A leucine on a helix of UPF0102 protein DW741_03925, from Eubacteriales, lies at the heart of the site that this nanobody is modelled to cover. Every structure and binding outcome here comes from prediction, and nothing is measured.

Target sequence: MNTTLAGKRGEALAAEYLRKKGYTLLEAGYRSRYGEIDLIVKKRGIVAMVEVKSRKSDRFAKALEAVDAHKQQRLRLTALQWLGEQEKPPQIRFDVIEVYPGGEIHHLENAFE

Starting nanobody: QVQLVESGGGLVQPRGSLRLSCAASGFTSLFYKVSWYRQAPGKEREMVSTIRMFINRTNYSDSVKGRFTISRDNAKNTVYLHMNSLKPEDTAVYYCNARLLNNSPWGQGTQVTVSS

Predicted starting complex, target first:
């Protein structure tokens, strides 16, 4: 879970955006010893592991969209823990949601594998 | 891509022991669950044992409980099935199955034959 005020607002906006798009929230701030997944959501049997990024402006967002390889691996390991807790593990994907000042959302599905 | 290779099968007398290995090649650190299955001639494939990697929980079918033990060696990325007190009913091809993020590969199997 992001503990800054801006990060908490970004996660709340991302969760509401996803709800409006038909996703069900399964987890917020799901932790393992490897890291944390900001949001875990489900739609039509597919589960998305969501990283939420709060941006200062559109100009910086163009240069900073990628999740670095080290963070990707920690997200994968944390997702594996979550999957191991499910009786019928679903298909998953990794998404990035960027939240801009004023509440604009950019949702990148399948941002990495 | 991930490939699983079973080994350690063979011919063994009743009450004997074998250790099966399920070794992964390729991209290997992403398993959350590994299972052993077996299929005897004329029968459907059945679950024998499972291990959940991150919570280290094991399960066994009633037919093998107390006789078989599933374990892992993380350094070798290998899961073992320790089979003791073997019976003719344990004769089957043994397969391992691994669960990855979105992929569930199977090995080609290893034959276990328990003869009297």
């Amino acid at each position: 879970m992001n503990t800054t005020l801006a990060g908490k607002r970004g996660e709340a906006l991302a969760a509401e955006y996803l709800r409006k798009k038909g996703y069900t929230l399964l987890e917020a701030g799901y932790r393992s010893r490897y890291g944390e997944i900001d949001l875990i959501v489900k739609k039509r049997g597919i589960v998305a592991m969501v990283e939420v990024k709060s941006r200062k402006s559109d100009r910086f967002a163009k240069a900073l969209e990628a999740v670095d390889a080290h963070k990707q691996q920690r997200l994968r390991l944390t997702a594996l823990q979550w999957l191991g807790e499910q009786e019928k593990p679903p298909q998953i994907r990794f998404d990035v949601i960027e939240v801009y000042p004023g509440g604009e959302i950019h949702h990148l599905e399948n941002a990495f594998e | 891509q991930v490939q699983l290779v079973e080994s350690g099968g063979g011919l063994v007398q009743p009450r004997g022991s074998l250790r099966l290995s399920c070794a992964a090649s390729g991209f290997t650190s992403l398993f959350y669950k590994v299972s052993w299955y077996r299929q005897a001639p004329g029968k459907e494939r059945e679950m024998v044992s499972t291990i959940r990697m991150f919570i280290n929980r094991t399960n066994y079918s009633d037919s093998v409980k107390g006789r078989f033990t599933i374990s892992r060696d993380n350094a070798k990325n290998t899961v073992y099935l320790h089979m003791n007190s073997l019976k003719p009913e344990d004769t089957a091809v043994y397969y391992c199955n691994a669960r990855l993020l979105n992929n569930s590969p199977w090995g080609q199997g290893t034959q276990v034959t328990v003869s009297s």

Numbering runs sequentially along each chain, without an antibody scheme. That leucine, target Leu80, meets binder Leu30 and Tyr32 in CDR1, Phe54 in CDR2 and Leu101 in CDR3. Each variant edits the current lead, the best binder so far, which at first is the starting nanobody.

## Variant 1

Problem: What happens with Leu30Val and Leu101Ser?

Solution: Predicted binding is reduced. Both leucines rest against target Leu80, and binder Leu101 also reaches target Arg76 and Ile92. The variant cannot be placed reliably, but its shorter side chains plausibly cover less of this largely nonpolar surface.

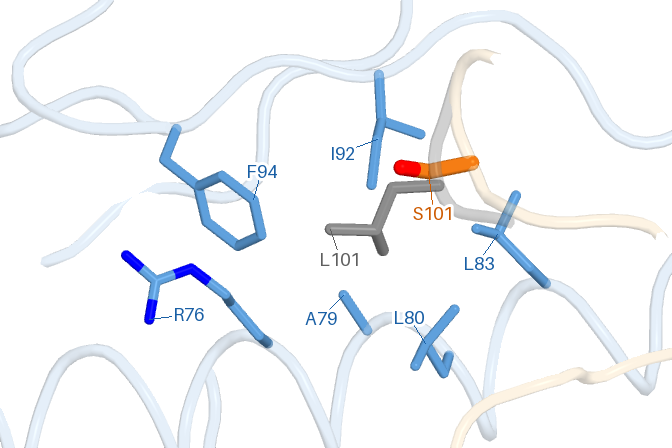
Leu101Ser is shown with the old side chain gray, the new one orange, and target residues including Arg76, Leu80 and Ile92 blue. These views use one predicted model apiece and draw its polar contacts as dashes; the text follows the consensus of the predictions, so the two can differ.

## Variant 2

Problem: How do Tyr32Leu and Asn102Ile fare together?

Solution: They underperform in silico. Binder Tyr32 lies across target Leu80, Leu83, Gly84 and Pro89, while Asn102 in CDR3 hydrogen-bonds to the backbone of target Ile92. No dependable arrangement emerges, and either edit could be responsible.

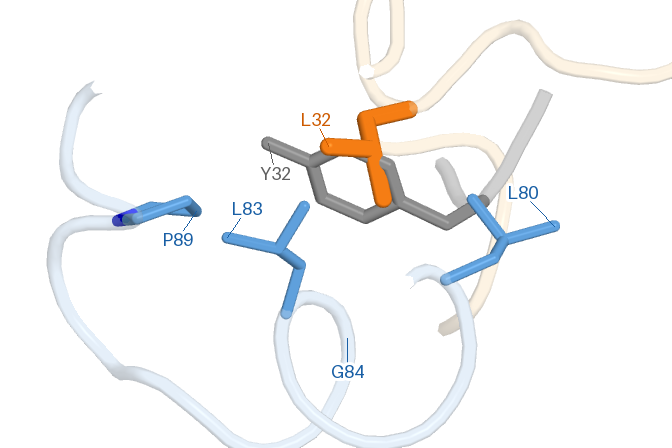
Tyr32Leu appears beside target Leu80, Leu83, Gly84 and Pro89.

## Variant 3

Problem: What follows from Arg52Asn with Asn102Tyr?

Solution: The pair is predicted to impair binding. Arg52 in CDR2 only grazes target Gly84, and binder Asn102 supplies the bond to the target backbone. With the variant's position uncertain, the contacts leave the cause open.

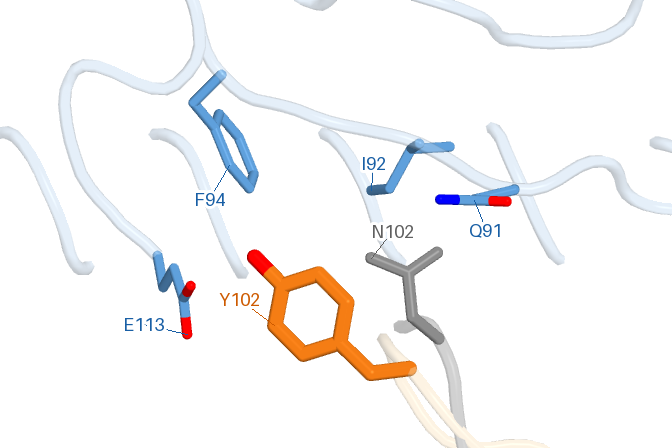
Asn102Tyr is drawn near target Gln91, Ile92, Phe94 and Glu113.

## Variant 4

Problem: How does CDR1 respond to Leu30Tyr and Tyr32Arg?

Solution: Predicted binding is reduced. Both original residues touch target Leu80, and the new contacts are unresolved. Extra bulk at binder position 30 or a charge at 32 may suit the helix's leucines poorly.

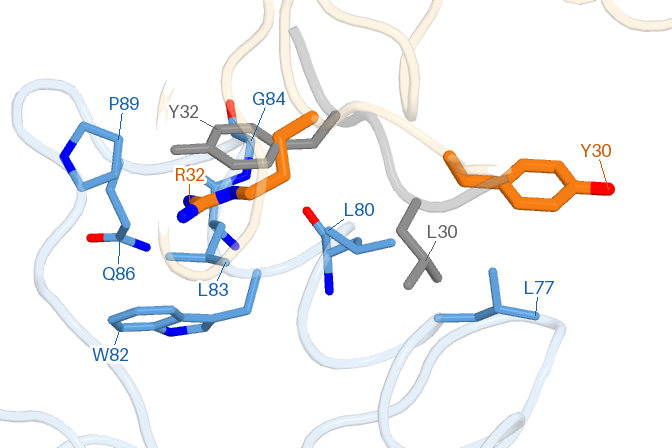
Leu30Tyr and Tyr32Arg are overlaid on the earlier pose near target Leu77, Leu80, Leu83 and Pro89.

## Variant 5

Problem: What does Asn102Tyr do alone?

Solution: It outperforms the start in silico and becomes the current lead. The hydrogen bond gives way to packing against target Ile92 and Glu113, while binder Leu101 loses touch with Ile92. The ring probably buries enough surface to repay both losses. This also points to Arg52Asn as the liability in variant 3.

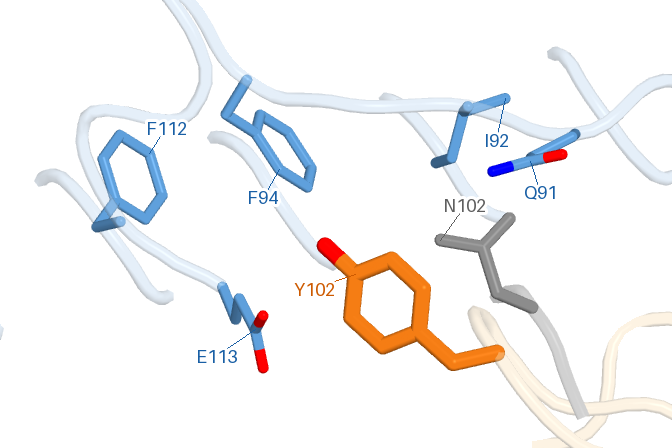
Asn102Tyr appears with target Ile92, Phe94, Phe112 and Glu113.

## Variant 6

Problem: What comes of Leu101Phe in CDR3?

Solution: Predicted binding is greatly reduced. The leucine sits against target Arg76 and Leu80, whereas the variant finds no convincing fit. Phenylalanine is also nonpolar, so its broad, rigid shape is the likelier difficulty.

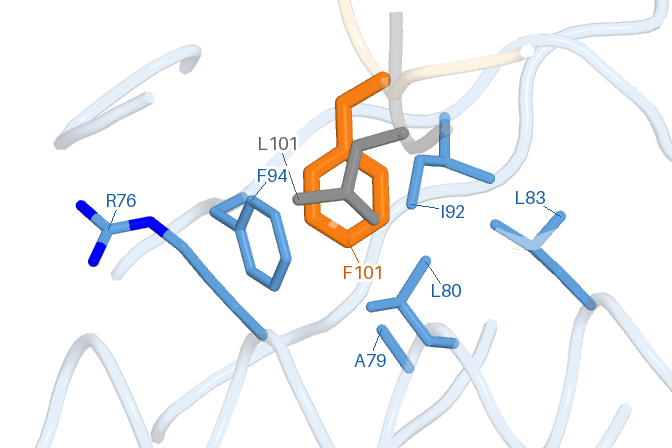
Leu101Phe is shown among target Arg76, Leu80, Ile92 and Phe94.

## Variant 7

Problem: How does Tyr32Trp compare with the current lead?

Solution: It underperforms badly in silico. Tyrosine spans the target surface from Leu80 to Pro89, including the room left by Gly84's lack of a side chain. Tryptophan may be too large for that spot, although its placement is uncertain.

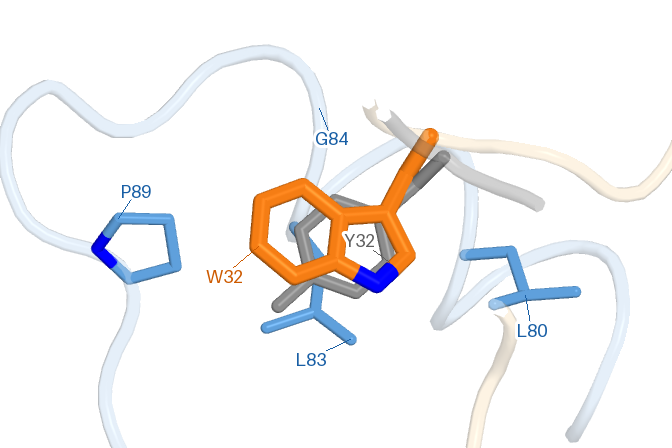
Tyr32Trp is drawn with target Leu80, Leu83, Gly84 and Pro89.

## Variant 8

Problem: What is the effect of Arg99Met with Tyr102Asn?

Solution: These edits are predicted to impair binding. Arg99 in CDR3 has no consistent partner, while binder Tyr102 lies against target Ile92 and Glu113. The new contacts are unknown, but losing the ring is a reasonable suspect given variant 5.

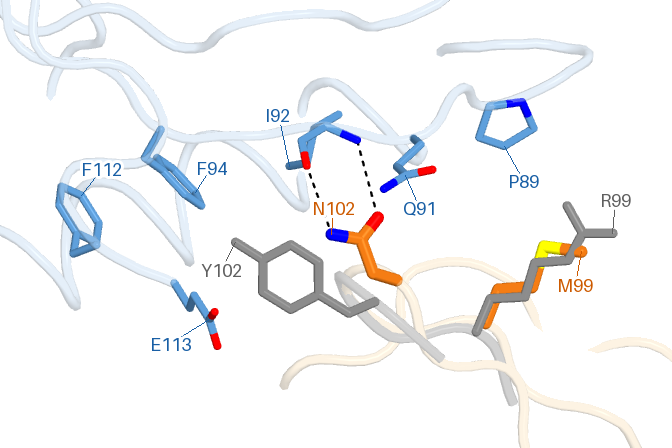
Arg99Met and Tyr102Asn appear near target Pro89, Ile92 and Glu113.

## Variant 9

Problem: What does Tyr32Leu do by itself?

Solution: Predicted binding is sharply reduced, and the nanobody has no settled orientation. Leucine keeps nonpolar character but presumably cannot reproduce the flat ring's fit over target Gly84 and its neighbours.

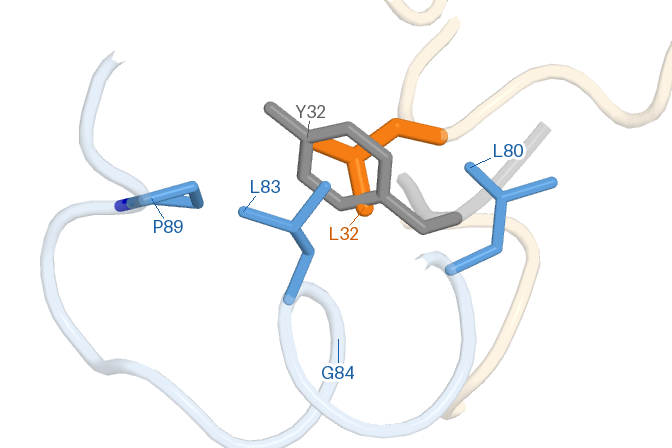
Target Leu80, Leu83, Gly84 and Pro89 are shown around Tyr32Leu.

## Variant 10

Problem: Where do Arg99Glu and Tyr102Arg leave the design?

Solution: It underperforms by a wide margin in silico. One edit reverses a charge with no regular target contact, and the other removes the ring beside target Ile92 and Glu113. Lost packing or altered electrostatics could contribute, but the modelled complex is too uncertain to tell.

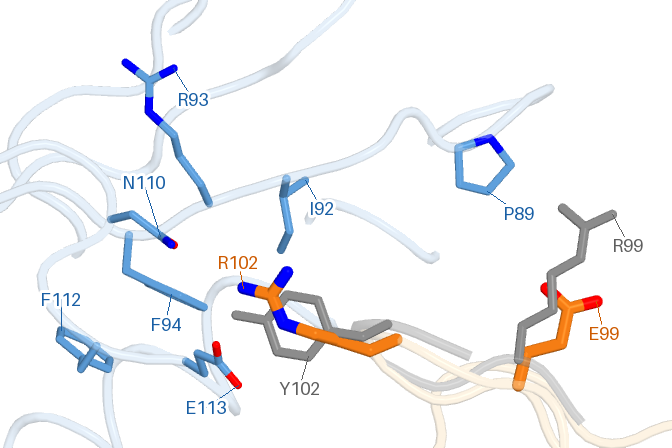
Arg99Glu and Tyr102Arg are drawn near target Pro89, Ile92, Arg93 and Glu113.

## Variant 11

Problem: What results from Lys33Arg and Arg52Thr?

Solution: Predicted binding is improved, and both edits join the current lead. Lys33 in CDR1 has no lasting contact, but arginine there hydrogen-bonds to the backbone of target Gly84. Binder Arg52, by now salt-bridged to target Glu87, becomes a compact threonine resting on Gly84. This closer fit at the helix end may outweigh the lost bridge, though neither edit is tested alone.

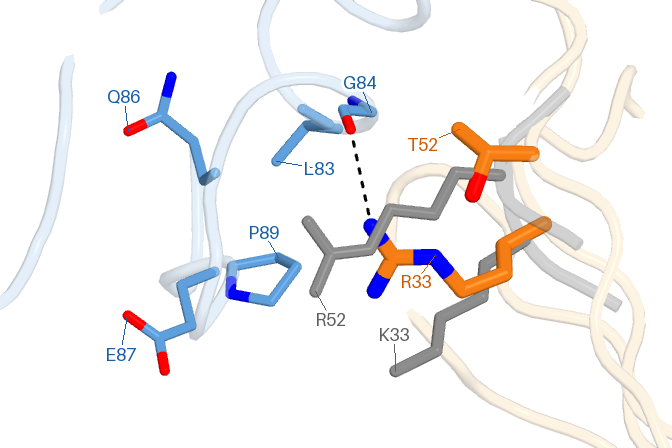
Lys33Arg and Arg52Thr appear beside target Gly84, Gln86 and Glu87.

## Variant 12

Problem: How do Arg33Lys and Ile55Asn fare?

Solution: They are predicted to impair binding severely. Binder Arg33 bonds to the backbone of target Gly84, which Ile55 in CDR2 merely brushes. No trustworthy pose results. Lysine may miss arginine's hydrogen-bond geometry, but the polar asparagine could also matter.

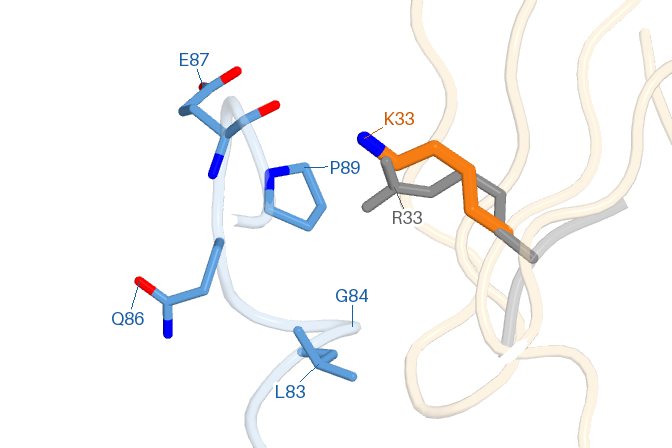
Arg33Lys is shown near target Gly84, Gln86, Glu87 and Pro89.

## Variant 13

Problem: What happens with Arg33Val and Leu101Asp?

Solution: Predicted binding is greatly reduced, with no clear docking arrangement. Valine's side chain cannot replace the hydrogen bond to target Gly84. Aspartate puts a charge where leucine meets target Arg76 and Leu80, probably a costly burial despite that nearby arginine.

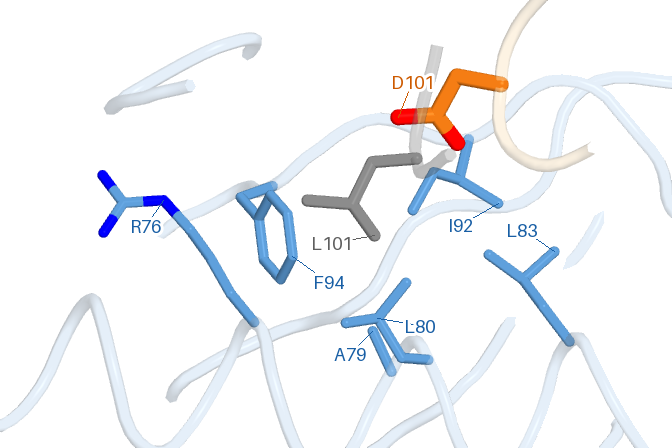
Leu101Asp is overlaid on the earlier pose beside target Arg76, Leu80 and Ile92.

## Variant 14

Problem: What does Tyr102Arg do alone?

Solution: It underperforms in silico. In the current lead, the tyrosine contacts target Ile92, Phe94 and Glu113. Arginine keeps Glu113 and hydrogen-bonds to target Asn110, which apparently does not compensate for the lost nonpolar packing.

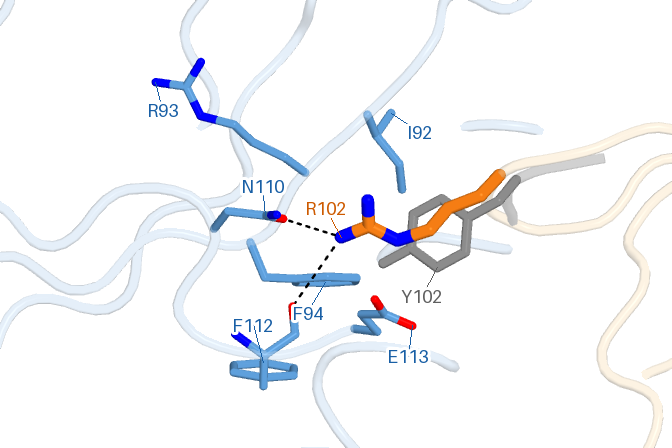
Tyr102Arg appears with target Ile92, Phe94, Asn110 and Glu113.

## Variant 15

Problem: How does Tyr32Lys affect the design?

Solution: It is predicted to impair binding strongly. A flexible, charged chain replaces the ring against target Leu80, Leu83, Gly84 and Pro89. Its contacts cannot be assigned, but this patch seems to offer little to stabilize a charge.

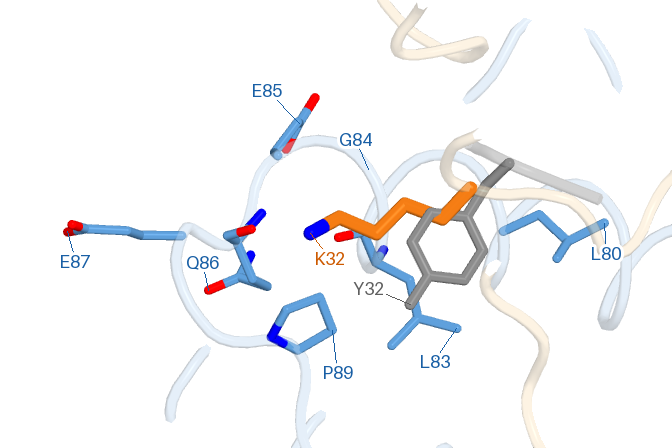
Tyr32Lys is laid onto the earlier pose near target Leu80, Leu83, Gly84 and Pro89.

## Variant 16

Problem: What follows from Leu30Ile with Tyr32Asp?

Solution: Predicted binding is sharply reduced. Isoleucine preserves the leucine's present contacts with target Leu77 and Leu80, but aspartate only skims Leu80 and leaves the rest of tyrosine's patch. Binder Thr52 also loses target Gly84. New contacts, binder Phe54 with target Leu77 and binder Leu101 with target Ile92, do not offset this. The missing ring is the likelier cause.

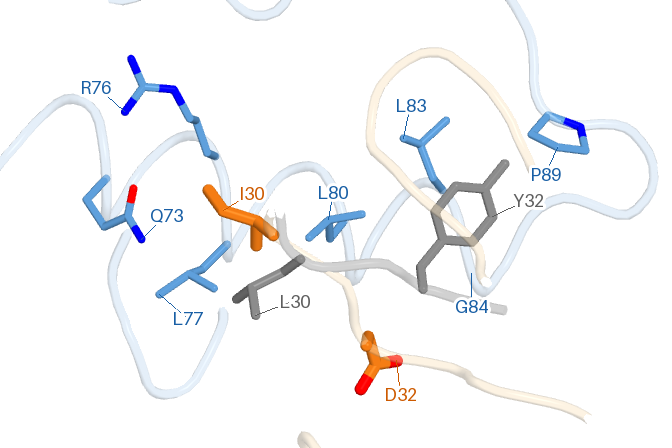
Leu30Ile and Tyr32Asp are drawn with target Leu77, Leu80, Leu83 and Gly84.

## Variant 17

Problem: What comes of Arg33Tyr and Thr52Tyr?

Solution: The pair underperforms heavily in silico. Both outgoing residues engage target Gly84, arginine by a hydrogen bond and threonine by packing. Two rings may crowd the helix end, though no reliable structure confirms it.

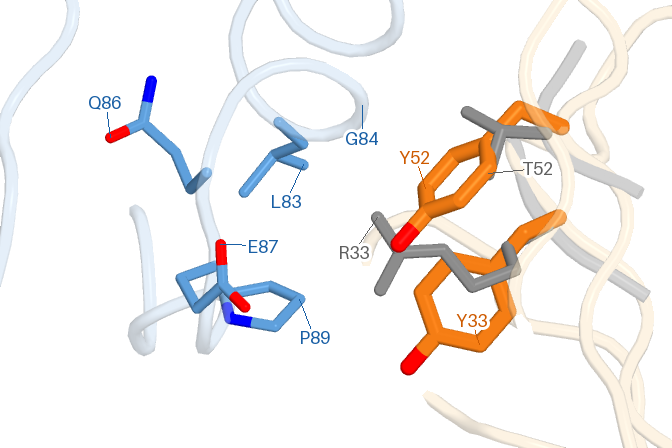
Arg33Tyr and Thr52Tyr appear near target Gly84, Gln86 and Glu87.

## Variant 18

Problem: How does CDR3 respond to Arg99Tyr and Leu101Met?

Solution: The edits are predicted to improve binding, and both are kept. Tyrosine settles against target Pro89, which arginine hardly reaches. Methionine retains target Arg76 and Leu80 and extends to Ile92 and Phe94, perhaps flexing where phenylalanine cannot. Binder Arg33 gains a backbone hydrogen bond to target Glu87 and contact with Pro89, and binder Phe54 adds target Leu77. The two edits' contributions cannot be separated.

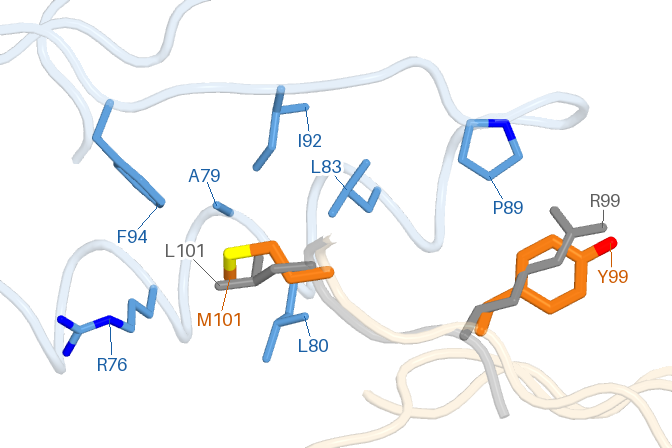
Arg99Tyr and Leu101Met are shown with target Arg76, Leu80, Pro89, Ile92 and Phe94.

## Variant 19

Problem: What is the effect of Asn103Ser?

Solution: Predicted binding is essentially unchanged, so the current lead keeps asparagine. Neither side chain at this CDR3 position holds a persistent target contact, which probably explains the indifference.

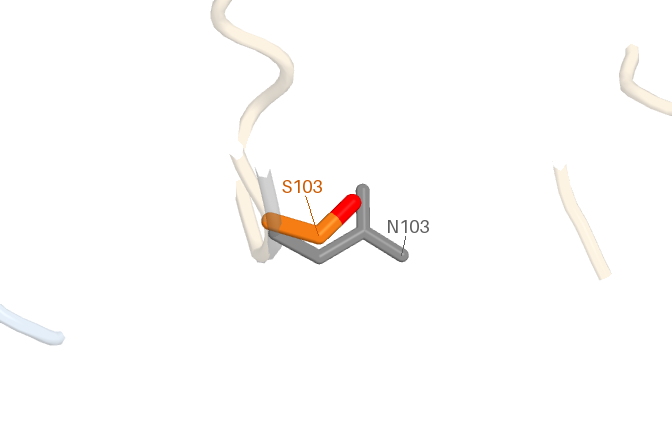
Asn103Ser is shown with no target residue close enough to draw.

## What the target wants

The best design overall is variant 18, carrying Lys33Arg, Arg52Thr, Arg99Tyr, Leu101Met and Asn102Tyr. It far outperforms the start in silico, with moderate confidence in its predicted interface.

Final nanobody: QVQLVESGGGLVQPRGSLRLSCAASGFTSLFYRVSWYRQAPGKEREMVSTITMFINRTNYSDSVKGRFTISRDNAKNTVYLHMNSLKPEDTAVYYCNAYLMYNSPWGQGTQVTVSS

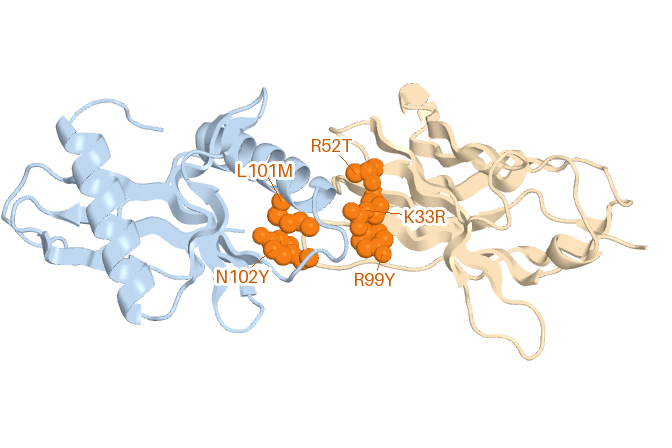
The final complex shows the target in pale blue and the binder in pale orange, with side chains that differ from the start as orange spheres.

The predictions favor well-shaped nonpolar coverage around target Leu80. Binder Tyr32 appears central, since every variant replacing it fares worse. Binder Leu30 adds aliphatic packing, and the unedited Phe54 spans target Tyr34, Leu77, Leu80 and Gln81.

At the helix end, they favor a long hydrogen-bond donor, binder Arg33, which in the final model reaches the backbone of target Gly84, Gln86 and Glu87. Nearby, compact binder Thr52 meets target Gly84, and binder Ile55 meets target Glu85. In CDR3, the preferred combination is flexible Met101 bridging helix and strand, Tyr99 against target Pro89, and Tyr102 against target Ile92 and Glu113.

The predictions argue against charge or a different shape at binder position 32, phenylalanine at 101, and giving up the ring at 102. Evidence from paired edits alone also discourages small polar residues at 101 and tyrosines at both 33 and 52.